This target is a transcriptional regulatory protein from Thermosipho; the chain shown may be only one domain of it.

Target sequence: MKTNEIKKGEKIFEEGQEANSVYLIKSGEVVVKFGQLEEKLEKNDVIGIESLINENYTESAIAHTDVKLTELTPEEFKELYSGTDVEKKAIKSFTKRTMKLLGWL

The site is a mostly greasy patch built from helices and a neighbouring loop. Its helices offer Ile49, Leu52, Ile53, Ile91, Phe94, Thr95, Met99 and Leu102, the loop adds Trp104, and Glu55 and Lys92 bring charge. The binder is a nanobody, which reaches the target mainly through three loops, CDR1 to CDR3. Numbering simply runs along each chain.

Starting binder: QVQLQESGGGSVQPGGSLTLSCAASGYPSRNIFSGWFRQAPGKENEGVAAIFIFFGFETYADSVKGRFTISRDNAKDTVYLRMNSLKPEDTAIYYCASDIGRRRRRGSRRYWGQGTQVTVSS

The predicted pose of the binder on its target:
């Protein structure tokens, strides 16, 4: 696991890229773009959930401000956050965005 | 080849209950989402309930929250929709659907059942 500092406007990952990492937002704001939609995420939000299920990223993530991230492998995320409120919030947030993208609800 | 087969539809009076089943066969093991859509006469297809299989996370349309429950069995081959407190507005053809992902390929493919009629009338 490692800390990444990303400048405003830089991409963290792009839709379609192989998903190898989960990221926890430590400071700043991140915009996720999925289809024609976008959402702003902030401190304690998690992106890159696709890596936990062996899928490519389904959204693009871009620093809306200067951002500090903790980058984790899927294994590290499971060890540290399995069963926590952080994991539950992240899965709920990702599920909602993915369902909107795929036309479920 | 993935095949989805609905069952459990029928007619019921307002306030009644029904449980729909969706049995899957020919599945690759990478079922990502499973759930239910419905189409009422003269209306567009709408999502009713879905479950994120890997995480077990359930989501519902606002119009059915508190009345409908989606679930699946331990074998992950059958998904259920338990419908309580049924209203005439719930009358529709209900379709089950599953999104099947691929490890090395982008996206998922959605597969549909044939539909099962639910009619709620006095």

Every structure and every verdict here comes from computation; nothing has been measured in a laboratory. Each mutant below is compared with the working design, the best one so far, which at first is the starting binder.

## Mutant 1: positions 35 and 101

Problem: Does the Gly35 to Trp (CDR1), Gly101 to Arg (CDR3) variant hold on to the target more tightly?

Solution: Seemingly not; its grip loosens, and the working design stays. Gly35 only grazes the target's Trp104, whereas Trp35 presses on Leu102. Arg101 merely comes near Ile53 and Asn54. The binder shifts, and Phe37 and Ala97 lose Trp104. Perhaps the bulk of Trp35 forces that shift, though the pair cannot be separated.

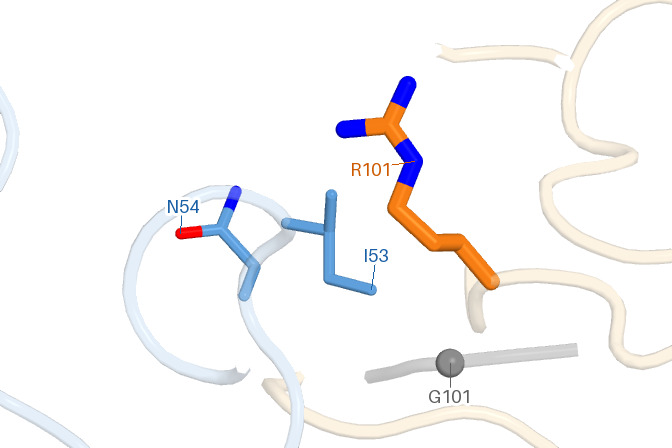
Gly101 to Arg near target residues Ile53 and Asn54, with the old binder laid onto the new pose; old side chain gray, new one orange, target blue. The close-ups each come from a single predicted structure, whose polar contacts are dashed; the text counts only contacts that most of the models share.

## Mutant 2: positions 55 and 106

Problem: Tell me plainly whether Phe55 to Pro (CDR2) with Arg106 to Asn (CDR3) helps or harms the binder's predicted binding.

Solution: Harms, by the model's reckoning, so the working design is unchanged. Phe55 sits among the target's Ile49, Leu52, Ile53 and Ile91; Pro55 keeps none of them. Arg106 leans on Gly16, and Asn106 loses that too. A likely reason is the missing aromatic bulk in a greasy pocket.

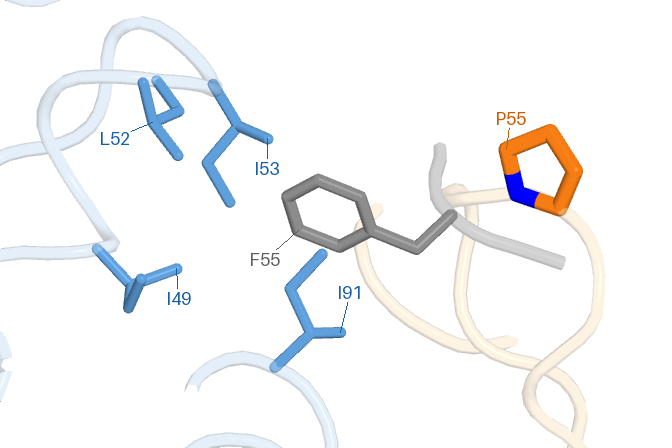
Phe55 to Pro beside target residues Ile49, Leu52, Ile53 and Ile91.

## Mutant 3: positions 50 and 106

Problem: Classify the effect of Ala50 to Ile (CDR2) with Arg106 to Thr (CDR3) on predicted interface affinity: enhancing, neutral, or detrimental?

Solution: Detrimental, as modelled; the working design stays. Ala50 rests on the target's Trp104, and Ile50 touches Met99 as well. Thr106 gives up the contact Arg106 makes with Gly16. The added greasy contact does not explain the loss; Ile50 may simply be too bulky here.

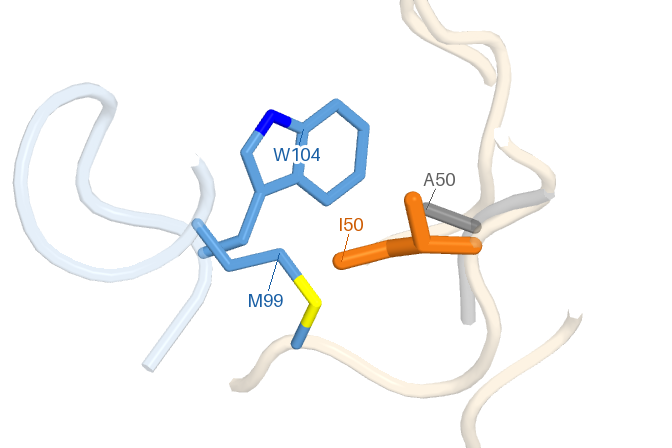
Ala50 to Ile beside target residues Met99 and Trp104.

## Mutant 4: positions 57 and 110

Problem: Does the Phe57 to Ser (CDR2), Arg110 to Leu (CDR3) variant hold on to the target more tightly?

Solution: Seemingly yes, and by a wide margin; it becomes the working design. Phe57 lies against the target's Ile91, Lys92 and Thr95, while Ser57 keeps Thr95 and hydrogen-bonds to it. Arg110 hydrogen-bonds to the backbone of Leu102 and covers Trp104; Leu110 packs against both. A small polar side chain plausibly suits Thr95, but the credit is shared.

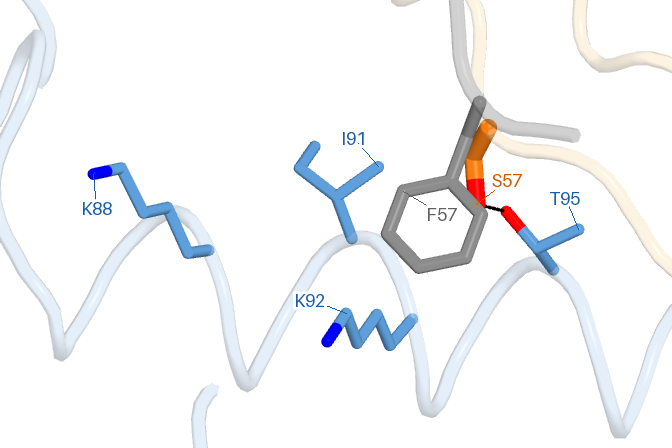
Phe57 to Ser beside target residues Lys88, Ile91, Lys92 and Thr95.

## Mutant 5: positions 33 and 97

Problem: Tell me plainly whether Phe33 to Lys (CDR1) with Ala97 to Leu (CDR3) helps or harms the binder's predicted binding.

Solution: Harms, and the predicted drop is large; the working design stays. Phe33 spans the target's Phe94, Thr95, Thr98, Met99 and Leu102, but Lys33 keeps only Thr98. Leu97 still rests on Trp104, as Ala97 does. A charged side chain probably fits this greasy surface poorly.

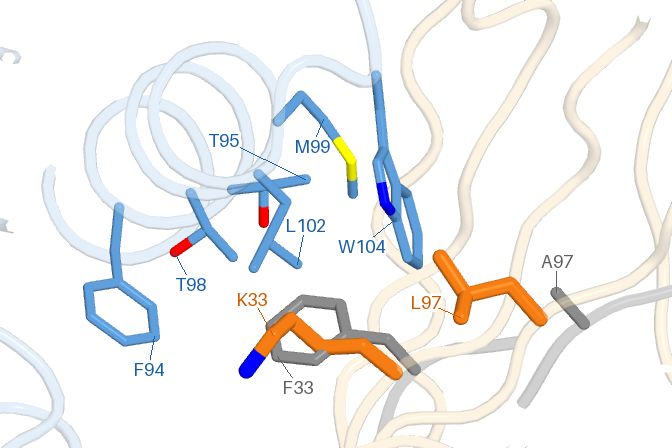
Phe33 to Lys and Ala97 to Leu among target residues Phe94, Thr95, Thr98, Met99, Leu102 and Trp104.

## Mutant 6: positions 52 and 57

Problem: Classify the effect of Phe52 to Ile with Ser57 to Asp, both in CDR2, on predicted interface affinity: enhancing, neutral, or detrimental?

Solution: Detrimental, strongly so in the model, and the working design stays. Phe52 covers the target's Ile53, Ile91, Phe94 and Thr95; Ile52 turns to Thr95, Thr98 and Met99. Asp57 keeps the hydrogen bond to Thr95 and adds a salt bridge with Lys92. That gain evidently does not rescue the pair, perhaps because the aromatic ring is gone.

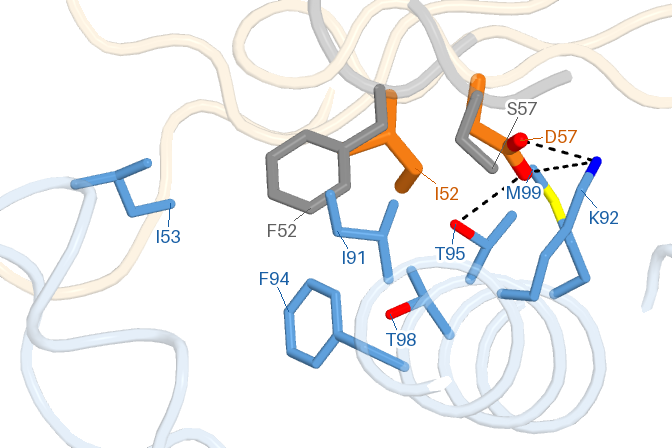
Phe52 to Ile and Ser57 to Asp among target residues Ile53, Ile91, Lys92, Phe94, Thr95, Thr98 and Met99.

## Mutant 7: positions 32 and 103

Problem: Does the Ile32 to Asn (CDR1), Arg103 to His (CDR3) variant hold on to the target more tightly?

Solution: Seemingly not; its grip loosens, and the working design stays. Ile32 lies against the target's Glu55, and Asn32 adds a hydrogen bond to it. Arg103, however, hydrogen-bonds to the backbone of Asn54 and also touches Glu55, while His103 reaches nothing steadily. Losing that arginine beside an acidic residue may outweigh the new bond.

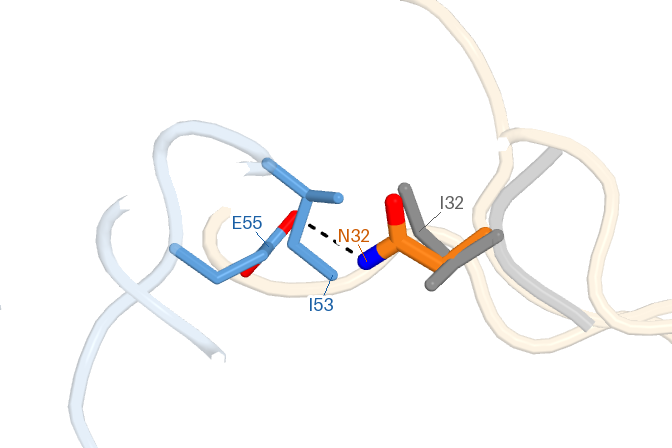
Ile32 to Asn near target residues Ile53 and Glu55.

## Mutant 8: positions 33 and 110

Problem: Tell me plainly whether Phe33 to Ile (CDR1) with Leu110 to Arg (CDR3) helps or harms the binder's predicted binding.

Solution: Helps, according to the model, and this becomes the working design. Phe33 has five target neighbours; Ile33 keeps Met99 and gains Trp104. Arg110 returns, with its hydrogen bond to the backbone of Leu102 and its contact with Trp104. The binder shifts, and Phe52 gains Thr98 while Phe55 gains Ile49 and Phe94. The restored polar contact may help, but the two mutations cannot be told apart.

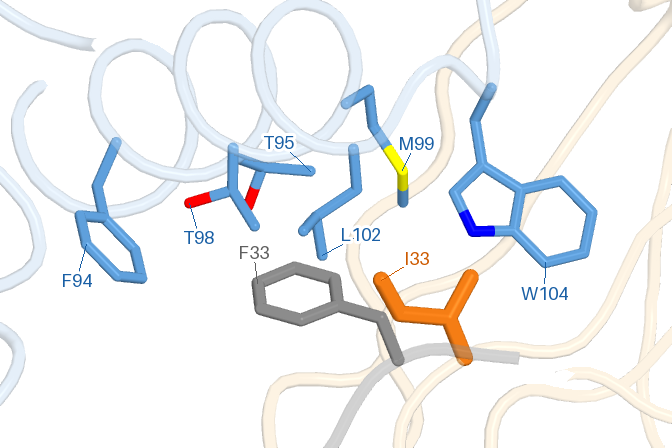
Phe33 to Ile among target residues Phe94, Thr95, Thr98, Met99, Leu102 and Trp104.

## Mutant 9: positions 30 and 33

Problem: Classify the effect of Arg30 to Gln with Ile33 to Asp, both in CDR1, on predicted interface affinity: enhancing, neutral, or detrimental?

Solution: Detrimental, the prediction says; the working design stays. Arg30 forms a salt bridge with the target's Glu55, which uncharged Gln30 cannot. Ile33 touches Met99 and Trp104, and Asp33 keeps only Trp104. Both the lost charge pair and the acid placed on a greasy surface could contribute.

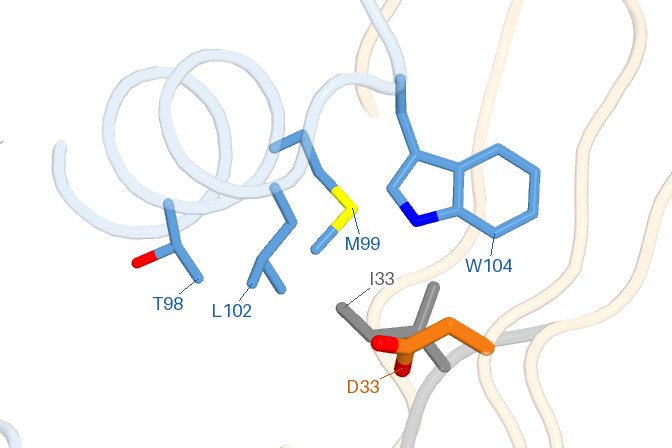
Ile33 to Asp near target residues Thr98, Met99, Leu102 and Trp104.

## Mutant 10: positions 105 and 106

Problem: Does the Arg105 to Ile, Arg106 to Ile variant, changed twice in CDR3, hold on to the target more tightly?

Solution: Seemingly yes, and it becomes the working design. Arg105 has no steady contact, whereas Ile105 packs against the target's Glu55, Thr58 and Leu102, and its backbone hydrogen-bonds to Glu55. Position 106 trades Asn56 for Thr58. The likely gain is greasy contact where an arginine had little to do.

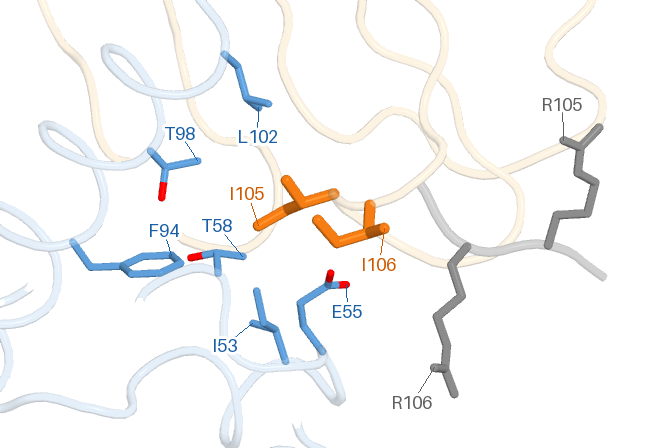
Arg105 to Ile and Arg106 to Ile near target residues Ile53, Glu55, Thr58, Phe94, Thr98 and Leu102, with the old binder laid onto the new pose.

## Mutant 11: positions 99 and 110

Problem: Tell me plainly whether Asp99 to Tyr with Arg110 to Lys, both in CDR3, helps or harms the binder's predicted binding.

Solution: Harms, on the model's evidence; the working design stays. Asp99 hydrogen-bonds to the target's Trp104, but Tyr99 moves to Thr98, Leu101 and Leu102. Lys110 touches Leu101 and Leu102 without the hydrogen bond Arg110 makes. Trp104 loses both partners, which probably matters.

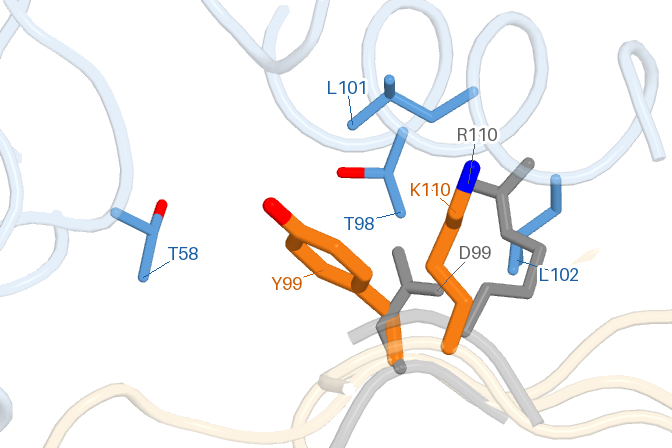
Asp99 to Tyr and Arg110 to Lys near target residues Thr58, Thr98, Leu101 and Leu102, with the old binder laid onto the new pose.

## Mutant 12: positions 54 and 110

Problem: Classify the effect of Phe54 to Tyr (CDR2) with Arg110 to Ser (CDR3) on predicted interface affinity: enhancing, neutral, or detrimental?

Solution: Detrimental, with a large predicted drop; the working design stays. Tyr54 rests on the target's Ile53 just as Phe54 does. Ser110 only grazes Trp104 and loses the hydrogen bond to the backbone of Leu102. Serine is probably too short to replace arginine, though this pair alone does not prove it.

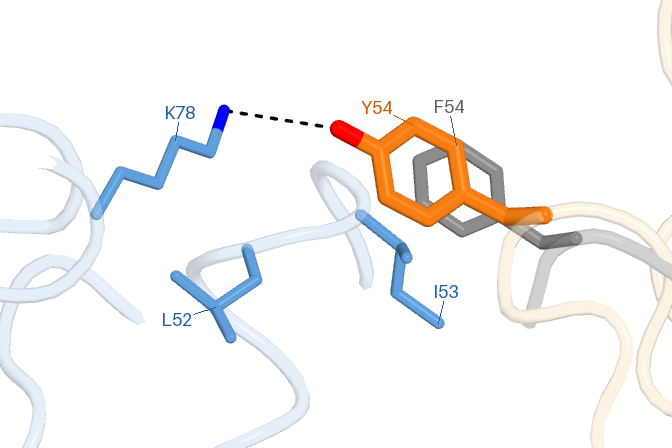
Phe54 to Tyr near target residues Leu52, Ile53 and Lys78.

## Mutant 13: positions 54 and 106

Problem: Does the Phe54 to Tyr (CDR2), Ile106 to Ala (CDR3) variant hold on to the target more tightly?

Solution: Seemingly not; its grip stays similar, and the working design is kept. Tyr54 still covers the target's Ile53 and adds a hydrogen bond to the backbone of Leu52. Ala106 loses Thr58. A small gain may offset a small loss. Since Tyr54 is tolerated here, suspicion in the previous mutant falls on Ser110.

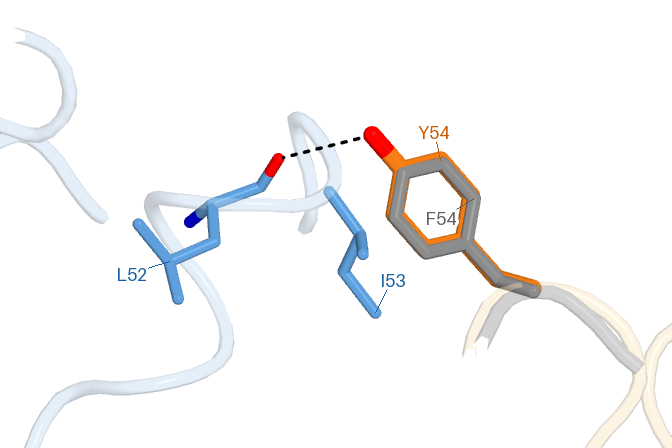
Phe54 to Tyr near target residues Leu52 and Ile53.

## Mutant 14: positions 50 and 52

Problem: Tell me plainly whether Ala50 to Pro with Phe52 to Tyr, both in CDR2, helps or harms the binder's predicted binding.

Solution: Harms, in the model's view; the working design stays. Pro50 keeps the target's Met99 and Trp104 and adds Leu105. Tyr52 keeps Ile53, Phe94 and Thr98 and adds Thr95 and Met99. Thr59 loses Met99, but on balance these contacts do not explain the result.

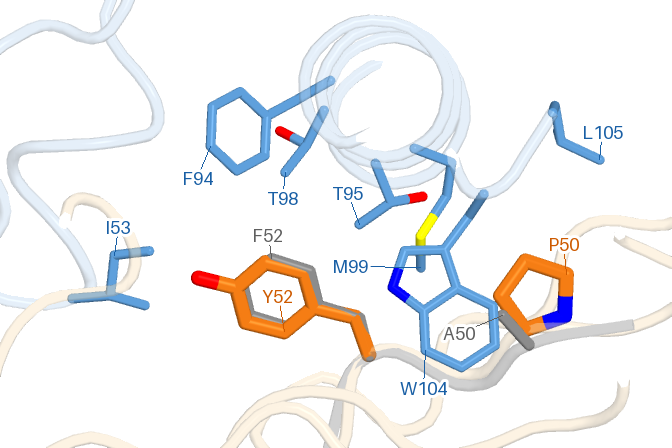
Phe52 to Tyr and Ala50 to Pro among target residues Ile53, Phe94, Thr95, Thr98, Met99, Trp104 and Leu105.

## Mutant 15: positions 35 and 52

Problem: Classify the effect of Gly35 to Leu (CDR1) with Phe52 to Glu (CDR2) on predicted interface affinity: enhancing, neutral, or detrimental?

Solution: Detrimental, and heavily so by prediction; the working design stays. Leu35 presses on the target's Trp104, where Ile33 and Ala97 lose their places. Phe52 holds Ile53, Phe94 and Thr98, while Glu52 only brushes Thr95 and Met99. A negative charge likely sits badly on this greasy patch.

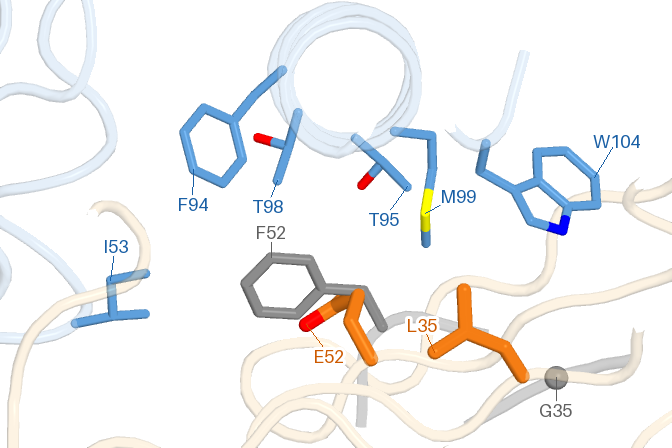
Phe52 to Glu and Gly35 to Leu among target residues Ile53, Phe94, Thr95, Thr98, Met99 and Trp104.

## Mutant 16: positions 57 and 107

Problem: Does the Ser57 to Asp (CDR2), Gly107 to Asp (CDR3) variant hold on to the target more tightly?

Solution: Seemingly not; its grip stays similar, and the working design is kept. Asp57 retains the hydrogen bond to the target's Thr95 and gains a salt bridge with Lys92. Position 107 has no steady contact before or after. Opposite charges suit each other, but the predicted benefit does not show.

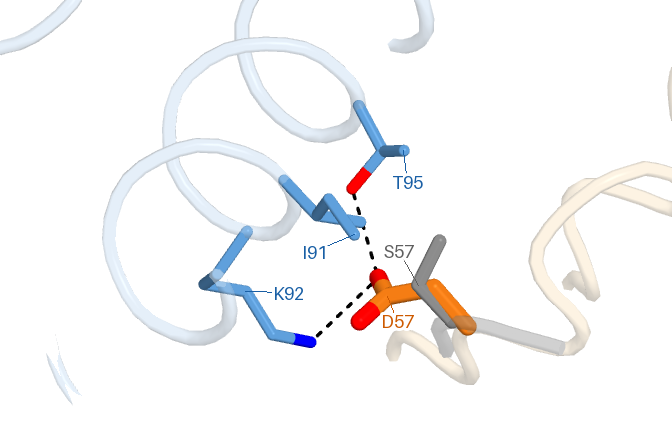
Ser57 to Asp near target residues Ile91, Lys92 and Thr95.

## Mutant 17: positions 50 and 104

Problem: Tell me plainly whether Ala50 to Phe (CDR2) with Arg104 to His (CDR3) helps or harms the binder's predicted binding.

Solution: Harms, with a large predicted loss; the working design stays. Phe50 keeps the target's Met99 and Trp104 and adds Leu105, yet Thr59 loses Met99. His104 stays at the margin near Glu55 and Asn56, much as Arg104 does. Phe50 may be too large for its place.

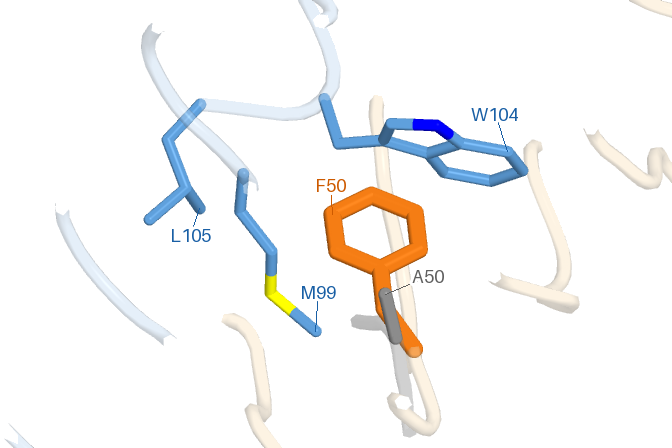
Ala50 to Phe near target residues Met99, Trp104 and Leu105.

## Mutant 18: positions 51 and 110

Problem: Classify the effect of Ile51 to Thr (CDR2) with Arg110 to Tyr (CDR3) on predicted interface affinity: enhancing, neutral, or detrimental?

Solution: Detrimental, by a large predicted margin; the working design stays. Ile51 just grazes the target's Met99, while Arg110 bonds to the backbone of Leu102 and covers Trp104. The model cannot place this mutant reliably on the target, so there are no new contacts to read and the cause stays open.

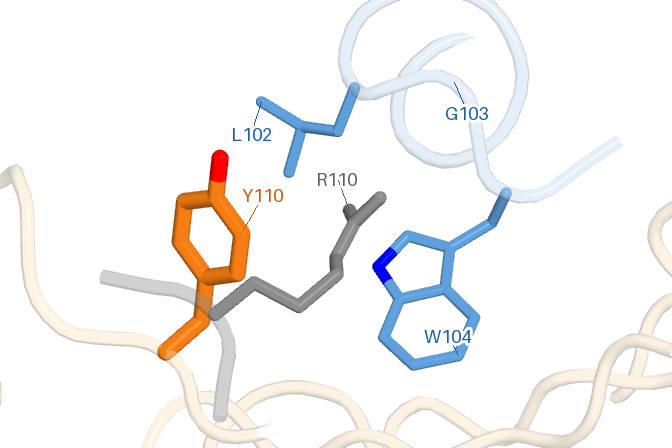
Arg110 to Tyr near target residues Leu102, Gly103 and Trp104, with the variant laid onto the earlier design's pose.

## Mutant 19: positions 99 and 104

Problem: Does the Asp99 to Ser, Arg104 to Ser variant, changed twice in CDR3, hold on to the target more tightly?

Solution: Seemingly not; its grip loosens, and the working design stays. Ser99 keeps both the hydrogen bond and the packing on the target's Trp104, and Ser104 stays as marginal to Glu55 as Arg104. The contacts do not account for the loss; the removed charges may play a part.

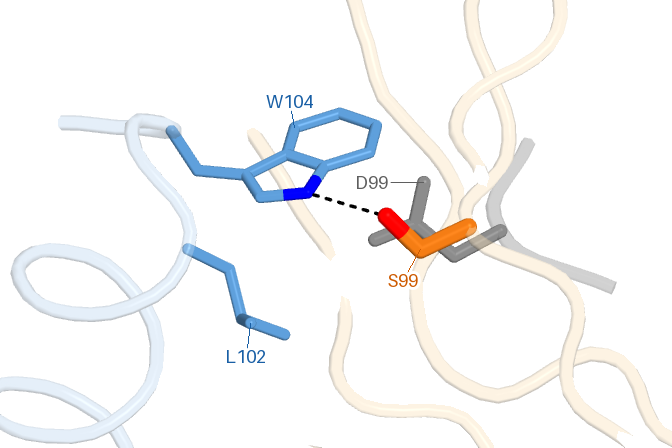
Asp99 to Ser near target residues Leu102 and Trp104.

## The best design

The best design overall is mutant 10. It differs from the start by Phe33 to Ile, Phe57 to Ser, Arg105 to Ile and Arg106 to Ile, and its predicted binding is far better.

Final binder: QVQLQESGGGSVQPGGSLTLSCAASGYPSRNIISGWFRQAPGKENEGVAAIFIFFGSETYADSVKGRFTISRDNAKDTVYLRMNSLKPEDTAIYYCASDIGRRRIIGSRRYWGQGTQVTVSS

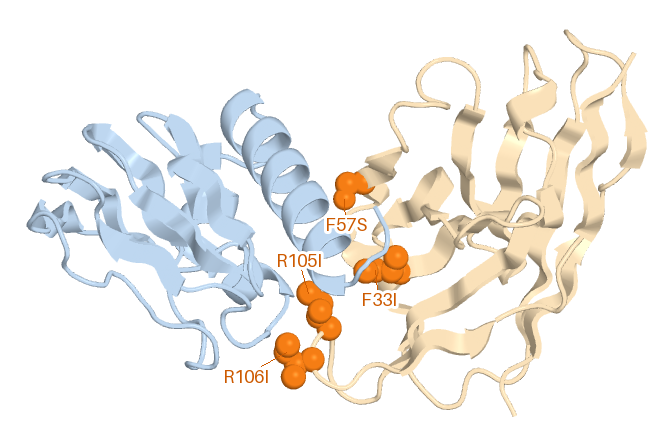
The whole final complex, with the target pale blue, the binder pale orange and the side chains that differ from the start as orange spheres.

## What this target wants from a binder

The predictions favor a greasy CDR2 centre. Phe52 sits on the target's Ile53, Phe94 and Thr98, and every pair that replaces it, with Ile, Tyr or Glu, scores worse. Phe55 fills the neighbouring pocket, where Pro loses all contact. Position 54 accepts Phe or Tyr. Position 57 favors a small polar or acidic side chain facing Thr95, since Ser and Asp look similar in the later design.

Around the target's Trp104, Ala50 seems best kept small: Ile, Pro and Phe all appear in losing pairs. Gly35 likewise fares better than Trp or Leu. Asp99 and Arg110 look worth keeping, although Leu110 once appears in a winning pair. At position 33, Ile is favored and charged Lys or Asp is best avoided.

At the CDR3 edge, Ile105 offers greasy contact with Leu102 and Thr58; position 106 matters less, as Ala seems to serve about as well as Ile. Near Glu55, Arg30 and Arg103 are sensible to retain. Most of these mutations were tested in pairs, so each lesson is a lean, not a proof.